# Stepwise changes to a nanobody against Maturase K

The target was Maturase K from *Rotaria magnacalcarata*.

Target sequence: MINLCDISHFNLSGDGEQTSSIEHLILDNIRINLYHIYSIAPVLRTLDTIIDPYSVNHIKHNFPPEYLSKLSIKFFGHFNLSTMKQLLREITRLVHLTIVAYDIYNDIIDGFAWERILANIITFKFLFSFHESTWTQEPIELESFRTPFWLENKHWYIKYDRCTVSGFLLLYSIPYFNNTYPWVHIKGPIITKSTGPDIFSLSNINHLNVNYESPINTEILCRFTNLQRLEESLYRKERLFIDSRYCSLY

Starting nanobody, numbered sequentially along the chain: QWQLVESGGGLVQAGGSLRLSCTASGFTVEPIWNAWYRQTAGNEREWVAFIHRDGTINYAKSVKGRFTISRDNAKNTVYLQMNSLKPEDTAVYYCATNILDERIFQLFLYWGQGTPVTVSS

Predicted starting complex, target first:
């Protein structure tokens, strides 16, 4: 198992060696073309990375590693269902999927469309964020996420939080899994809807990363009923200290 | 230290114009979007205008056609040109900026302190 927080340790050029024996790859603070990773790591079993969604739309086919079973991806911008379908369709052994995506299109609010994409997935975790100014729909309805597929076959429950003042929206799996909550700095009331038990949906989080340079909404923090630590992002001071959380595997 | 400083507010007669400015300092990354909000007395803060870094612009219905948001990246400044002002536009105007911290992959929303605008009849 190799964690590539220090990219000087890993030669991505590939000229001297066409393939690597790496089975587990975590890329922190690095945006890489997925198909380049596929070509150099044919025995990869797990991948955790930030990807550029535009690279998916410009595919020249490199086959995913045959045994790739766990994918954790972070997107920024221009994500939609078509992009997700294209990304996932060739990863035939994928069973664990985690997605964190910001600044996305609202077509993801369609549980019927997700069913085909997620048919073989055992563990699905997600956090999607968007702004109502990109929203062309009526108020969000969760009924397409209440099908037998979601509730009875998969036991997957989701939650929707909307800040009525700022216009920000979150759609996420419950129980909450991320070390950040994007709107901890948002002022104003939060309206929520859920497809499952709503009580203590945030209670499994003990540590939350925040930015103390922006005011924190304490009402939102109180929703994390088992919160034990607030950790400050040292983004402006110490880039290396932030990366240490992703370097836990070696 | 990150700051958003609004300016350009004041008193104006109905039908008049004002131009608000919001200057950002201390930010090391480009904002995802900038926005203007306003708060009338006794009410919650409401969204007014929005500009995404890809150039997409949106307005609240109450101001569309009268207000124009724009951005000068060289000056790290966002503007709100307010024309055909009405007494109901009287509010404290706040600028906001949305930053992605790519190292922890988290969005943050930052607010200015506000600039008052009063539109008299």

All structures and effects on binding were computed rather than measured, and are at best reasonable guesses.

## Step 1: valine 29 to phenylalanine, arginine 103 to glutamine

With Phe29 in the binder's CDR1 loop and Gln103 in its CDR3, the predicted interface was about as good as that of the baseline, the best design so far. Position 29 made no steady contact in either form. Arg103 had rested against target Asn29, whereas glutamine only grazed target Asn29 and Leu234. Neither change was kept.

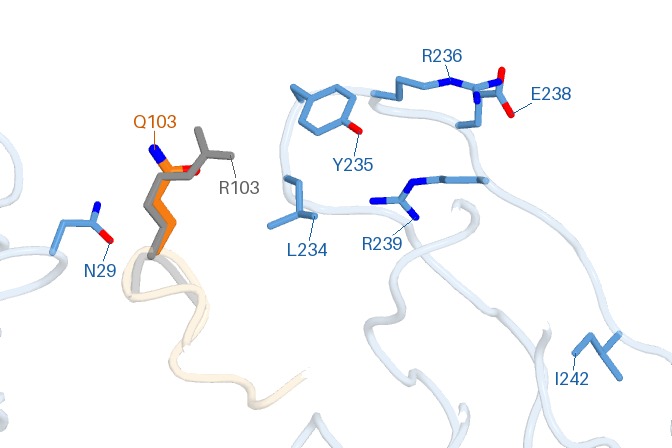
Arginine 103 to glutamine, with the old side chain gray, the new one orange, and target residues including Asn29 and Leu234 blue. Here and below, any dashes link polar atoms that lie close in one sampled model; the text counts only contacts that most of the models share.

## Step 2: asparagine 98 to methionine, glutamine 106 to glycine

This CDR3 mutant showed enhanced predicted binding and became the baseline. Asn98 had hardly reached target Phe168, but the longer, nonpolar methionine lay against target Phe168 and Pro182. Glycine gave up most contact with target Thr180, while binder Ile104 settled against target Thr180 and Asn209, and binder Arg103 gained a hydrogen bond to the backbone of target Ser233. Either added packing or a freer loop may have helped.

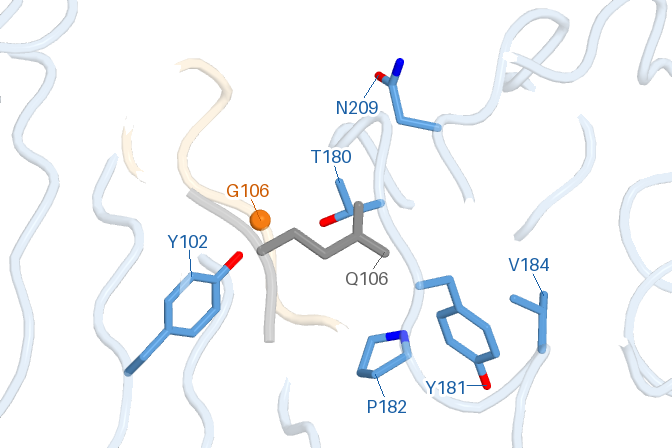
Glutamine 106 to glycine, near target Tyr102, Thr180 and Asn209.

## Step 3: methionine 98 to asparagine, glycine 106 to glutamate

Introduced together, Asn98 and Glu106 were a predicted setback and were discarded. Glutamate hydrogen-bonded to target Asn209 and Ser233, but the methionine's packing vanished, as did the contacts just gained by binder Arg103 and Ile104. The new bonds apparently did not repay those losses.

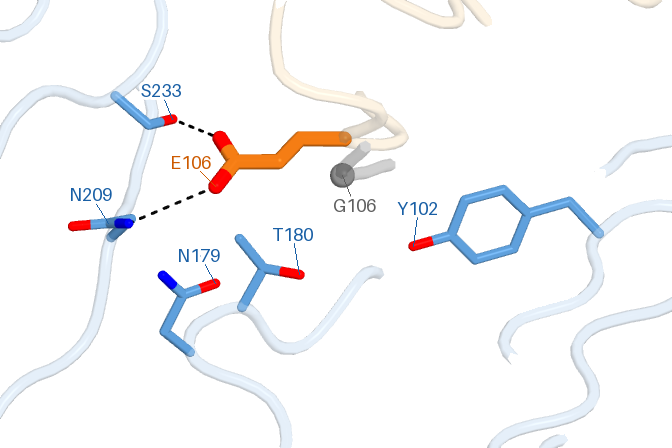
Glycine 106 to glutamate, near target Thr180, Asn209 and Ser233.

## Step 4: phenylalanine 50 to histidine, arginine 103 to threonine

Given His50 in CDR2 and Thr103, binding was expected to diminish, so the baseline stood. Histidine still met target His131, as phenylalanine had. The short threonine touched target Arg236 but lost arginine's packing and its hydrogen bonds to the backbone of target Ser233 and Leu234, a plausible cost that this pair did not isolate.

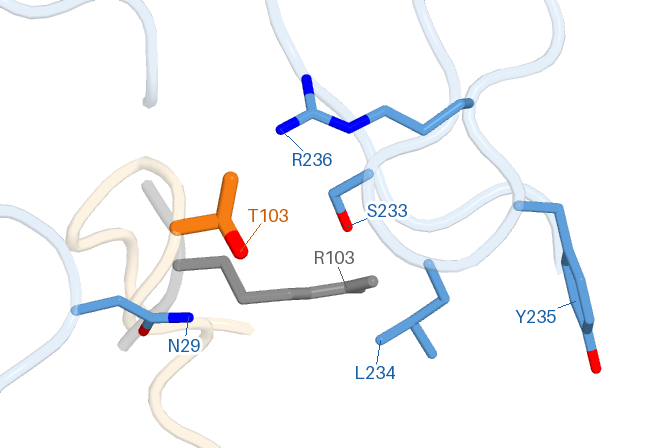
Arginine 103 to threonine, near target Ser233, Leu234 and Arg236.

## Step 5: threonine 56 to isoleucine, glycine 106 to glutamate

The variant with Ile56 in CDR2 and Glu106 was modelled as a worse binder than the baseline and was dropped. Isoleucine reached target Tyr105, where threonine had no steady partner, and glutamate hydrogen-bonded to target Tyr102, Asn178 and Thr180. However, binder Leu100, Phe105 and Leu107 lost contact with target Tyr102, Val100 and Pro182, respectively. Polar bonds may have come at the expense of more useful nonpolar packing.

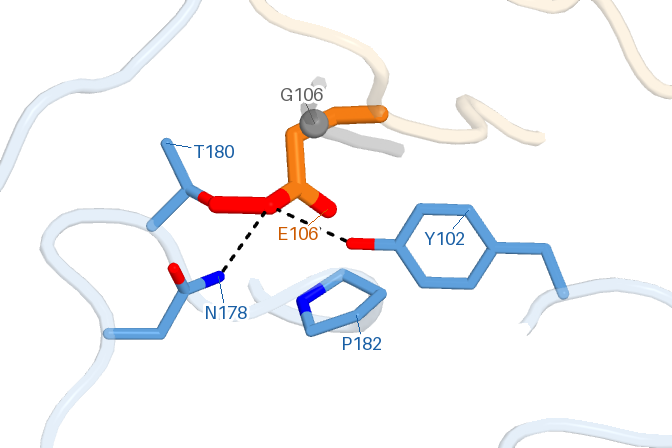
Glycine 106 to glutamate, near target Tyr102, Asn178 and Thr180.

## Step 6: methionine 98 to leucine, glycine 106 to serine

The computed interface with Leu98 and Ser106 was roughly equal to that of the baseline, which was retained. Leucine kept methionine's contact with target Phe168, though not Pro182, and serine's small hydroxyl group bonded to target Thr180. Elsewhere, gains at binder Trp33 may have balanced losses at binder Phe108 and Leu109.

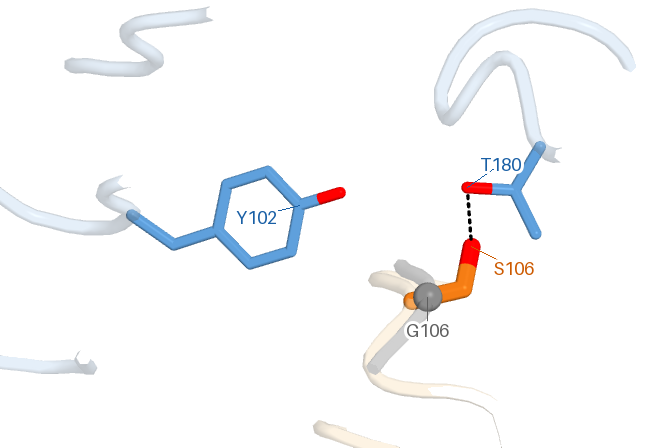
Glycine 106 to serine, beside target Tyr102 and Thr180.

## Step 7: phenylalanine 50 to histidine, phenylalanine 105 to methionine

In this mutant predicted binding was diminished, and neither change was kept. Phe105, in CDR3, had nestled among target Ile50, Lys74, Phe75, Val100 and Tyr102. Methionine preserved the backbone hydrogen bond to target Tyr102 and reached Phe76, but no longer packed against the target's Phe75, Val100 or Tyr102. A flat ring probably suited these strands better, although His50 also loosened contact with target His131.

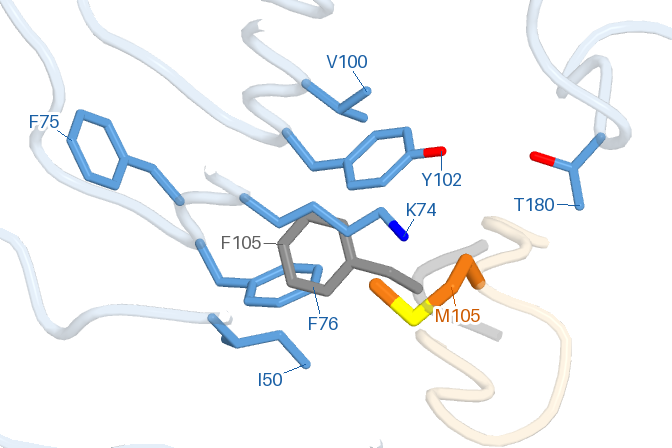
Phenylalanine 105 to methionine, among target Ile50, Lys74, Phe75, Val100 and Tyr102.

## Step 8: valine 29 to phenylalanine, isoleucine 32 to tyrosine

Placed in CDR1, Phe29 and Tyr32 were predicted to be neutral and were not adopted. Position 29 again found no steady partner. Tyrosine maintained isoleucine's contact with target Phe76 and added a hydrogen bond to the backbone of target Asp103, perhaps offset by contacts lost at binder Phe108, Leu109 and Trp111.

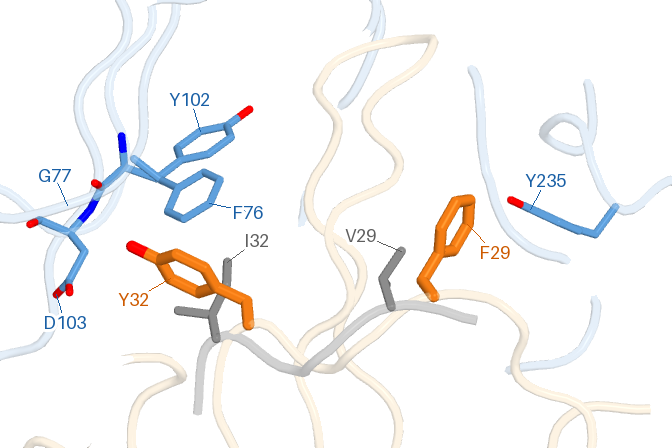
Isoleucine 32 to tyrosine and valine 29 to phenylalanine, with target Phe76, Gly77 and Asp103.

## Step 9: methionine 98 to alanine, glycine 106 to aspartate

With Ala98 and Asp106, expected binding was essentially unaltered, and the baseline remained. Alanine lost methionine's contacts, while aspartate, in a shifted pose, hydrogen-bonded to target Tyr102 and lay against target Pro182. Thus a large residue at binder position 98 seemed dispensable, and an acid at 106 could be tolerated.

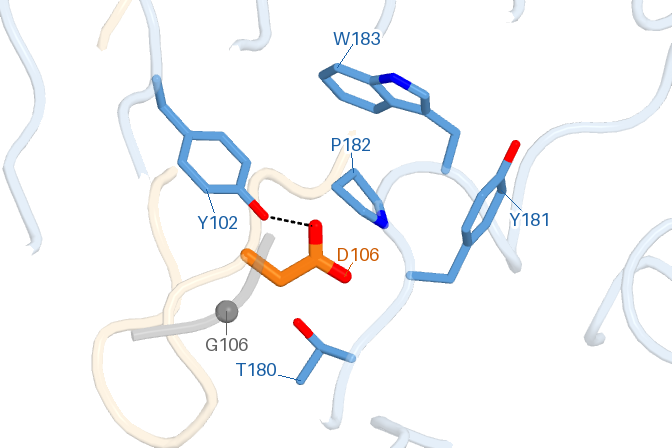
Glycine 106 to aspartate, near target Tyr102, Thr180 and Pro182.

## Step 10: phenylalanine 105 to isoleucine, leucine 107 to asparagine

This CDR3 variant was predicted to be a far worse binder than the baseline and was rejected. Of the ring's partners, branched isoleucine retained only target Lys74 and Tyr102, and the backbone hydrogen bond disappeared. Polar Asn107 still met target Tyr102 but lost Pro182. The pose shifted, and binder Ile32 left target Phe76. Weakening two nearby hydrophobic residues together probably undermined the loop's anchorage.

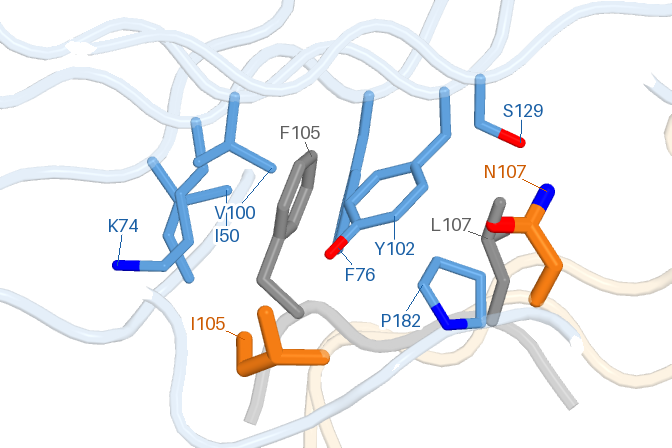
Phenylalanine 105 to isoleucine and leucine 107 to asparagine, near target Lys74, Tyr102 and Pro182.

## Step 11: histidine 52 to asparagine, asparagine 58 to phenylalanine

The modelled interface for Asn52 and Phe58, both in CDR2, was about level with the baseline, so neither was carried forward. Asparagine reproduced histidine's hydrogen bond to target Asp103, suggesting that either polar side chain could serve. Phe58 kept the contact with target Ser133 and extended it to Thr134, without evident net benefit.

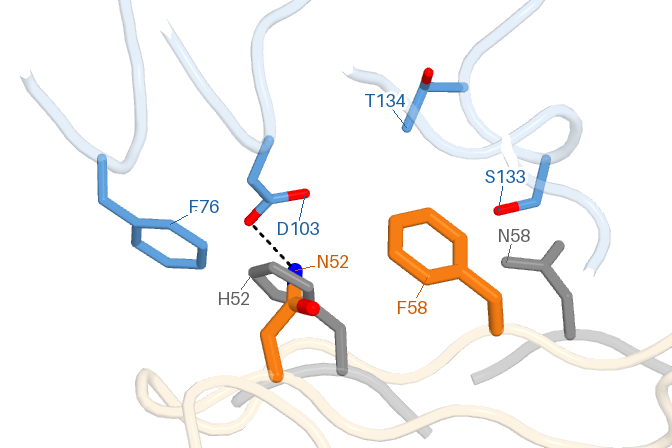
Histidine 52 to asparagine and asparagine 58 to phenylalanine, near target Asp103, Ser133 and Thr134.

## Step 12: arginine 103 to histidine, leucine 107 to histidine

The double histidine mutant had weaker predicted binding and was set aside. His103 only brushed the target, losing arginine's hydrogen bonds to the backbone of target Ser233 and Leu234. His107 stayed against target Tyr102 but exchanged target Pro182 for Phe76. Shorter reach at the first position or greater polarity at the second could have been responsible.

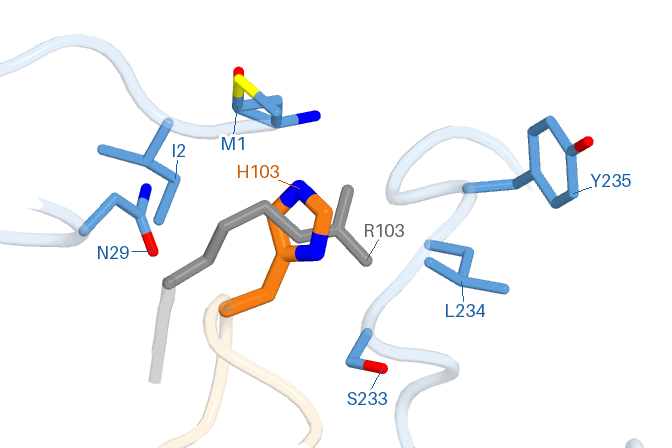
Arginine 103 to histidine, near target Asn29, Ser233 and Leu234.

## Step 13: methionine 98 to proline, glutamate 102 to aspartate

Brought into CDR3, Pro98 and Asp102 were a predicted improvement and entered the baseline. Glutamate had only skimmed the target, whereas the shorter aspartate packed against target Asn29 and formed a salt bridge with target Arg31. Proline gave up methionine's contacts, while binder Trp33 and Tyr37 gained contacts with target Trp183 and Phe168, respectively. A better-placed charge, a stiffer loop or both may have contributed.

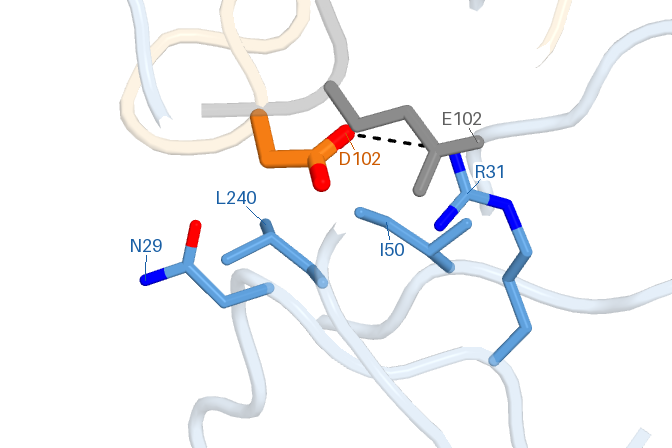
Glutamate 102 to aspartate, near target Asn29, Arg31 and Ile50.

## Step 14: aspartate 54 to phenylalanine, aspartate 102 to valine

Given Phe54 in CDR2 and Val102, binding was expected to stay about the same, and the baseline held. Valine remained against target Asn29 but could not form the salt bridge. Phenylalanine kept the contact with target Tyr54 and added target His78 as the pose shifted. Either aromatic packing compensated for the bridge, or the bridge had mattered little.

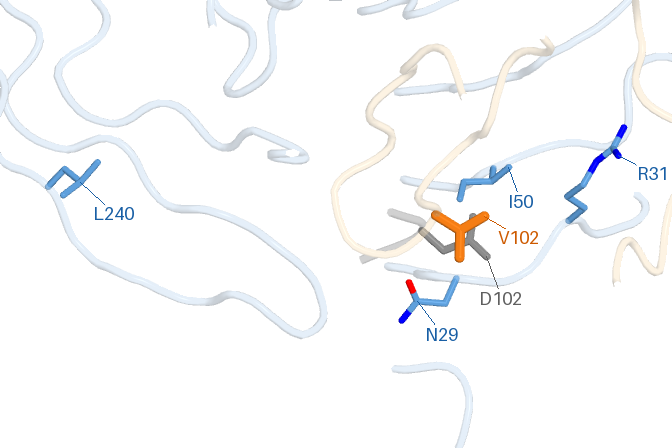
Aspartate 102 to valine, near target Asn29 and Arg31.

## Step 15: threonine 56 to isoleucine, glycine 106 to glutamine

The variant with Ile56 and Gln106 was computed to be a better binder than the baseline, and both changes were kept. Unlike threonine, isoleucine packed against target Tyr105 and Thr134. In a shifted pose, glutamine lay against target Val210 and hydrogen-bonded to the backbone of target Asn211, whereas glycine had only grazed target Tyr102 and Thr180. Ile56 had appeared in a losing pair and Gln106 had been removed in a winning one, so their value probably depended on the surrounding sequence.

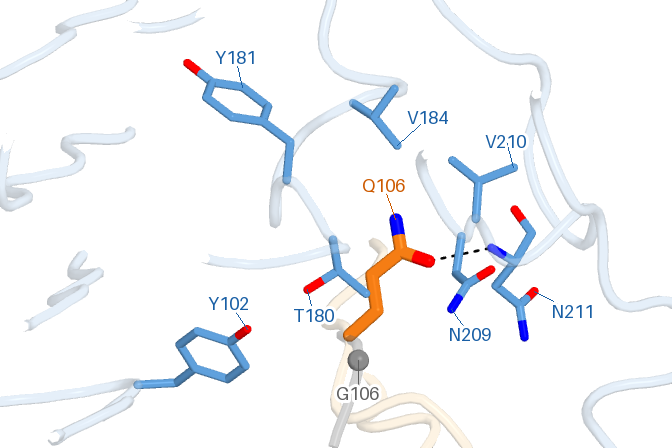
Glycine 106 to glutamine, near target Thr180, Val210 and Asn211.

## The resulting design and the target's preferences

Step 15 gave the best design, predicted to bind far better than the start. Its net changes were threonine 56 to isoleucine, asparagine 98 to proline and glutamate 102 to aspartate.

Final sequence: QWQLVESGGGLVQAGGSLRLSCTASGFTVEPIWNAWYRQTAGNEREWVAFIHRDGIINYAKSVKGRFTISRDNAKNTVYLQMNSLKPEDTAVYYCATPILDDRIFQLFLYWGQGTPVTVSS

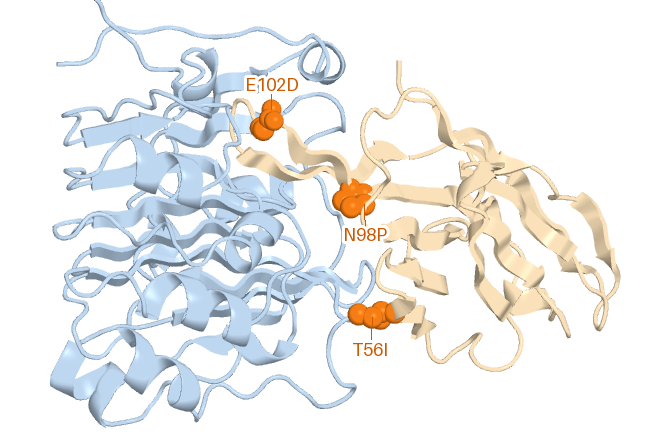
The final complex, with the target pale blue, the binder pale orange and side chains that differ from the start as orange spheres.

The predictions favored a hydrophobic CDR3 core, with an aromatic Phe105 among target Ile50, Lys74, Phe75, Val100 and Tyr102, and binder Leu100 and Leu107 against target Phe76 and Tyr102. Binder Ile104, Phe108 and Leu109 extended this surface toward target Asn209, His185 and Phe168. Around it, the favored combination had Pro98, which finally touched target Phe76, a short acid at 102 facing target Arg31, and a neutral amide at 106 reaching target Asn211. In CDR2, it had nonpolar Phe50 and Ile56 near target Thr134 and a hydrogen-bonding residue at 52 for target Asp103. Framework residues Tyr37 and Trp47 lay against target Ser166.

Because changes came in pairs, the cautions remained inferences. The predictions disfavored every pair that replaced binder Phe105 or Leu107, especially both, or that introduced His50 or Glu106. Pairs replacing Arg103 also fared worse while it bonded to the target backbone, although it was not among the final contacts. Overall, the predictions favored added hydrogen bonds only when the hydrophobic core stayed largely in place.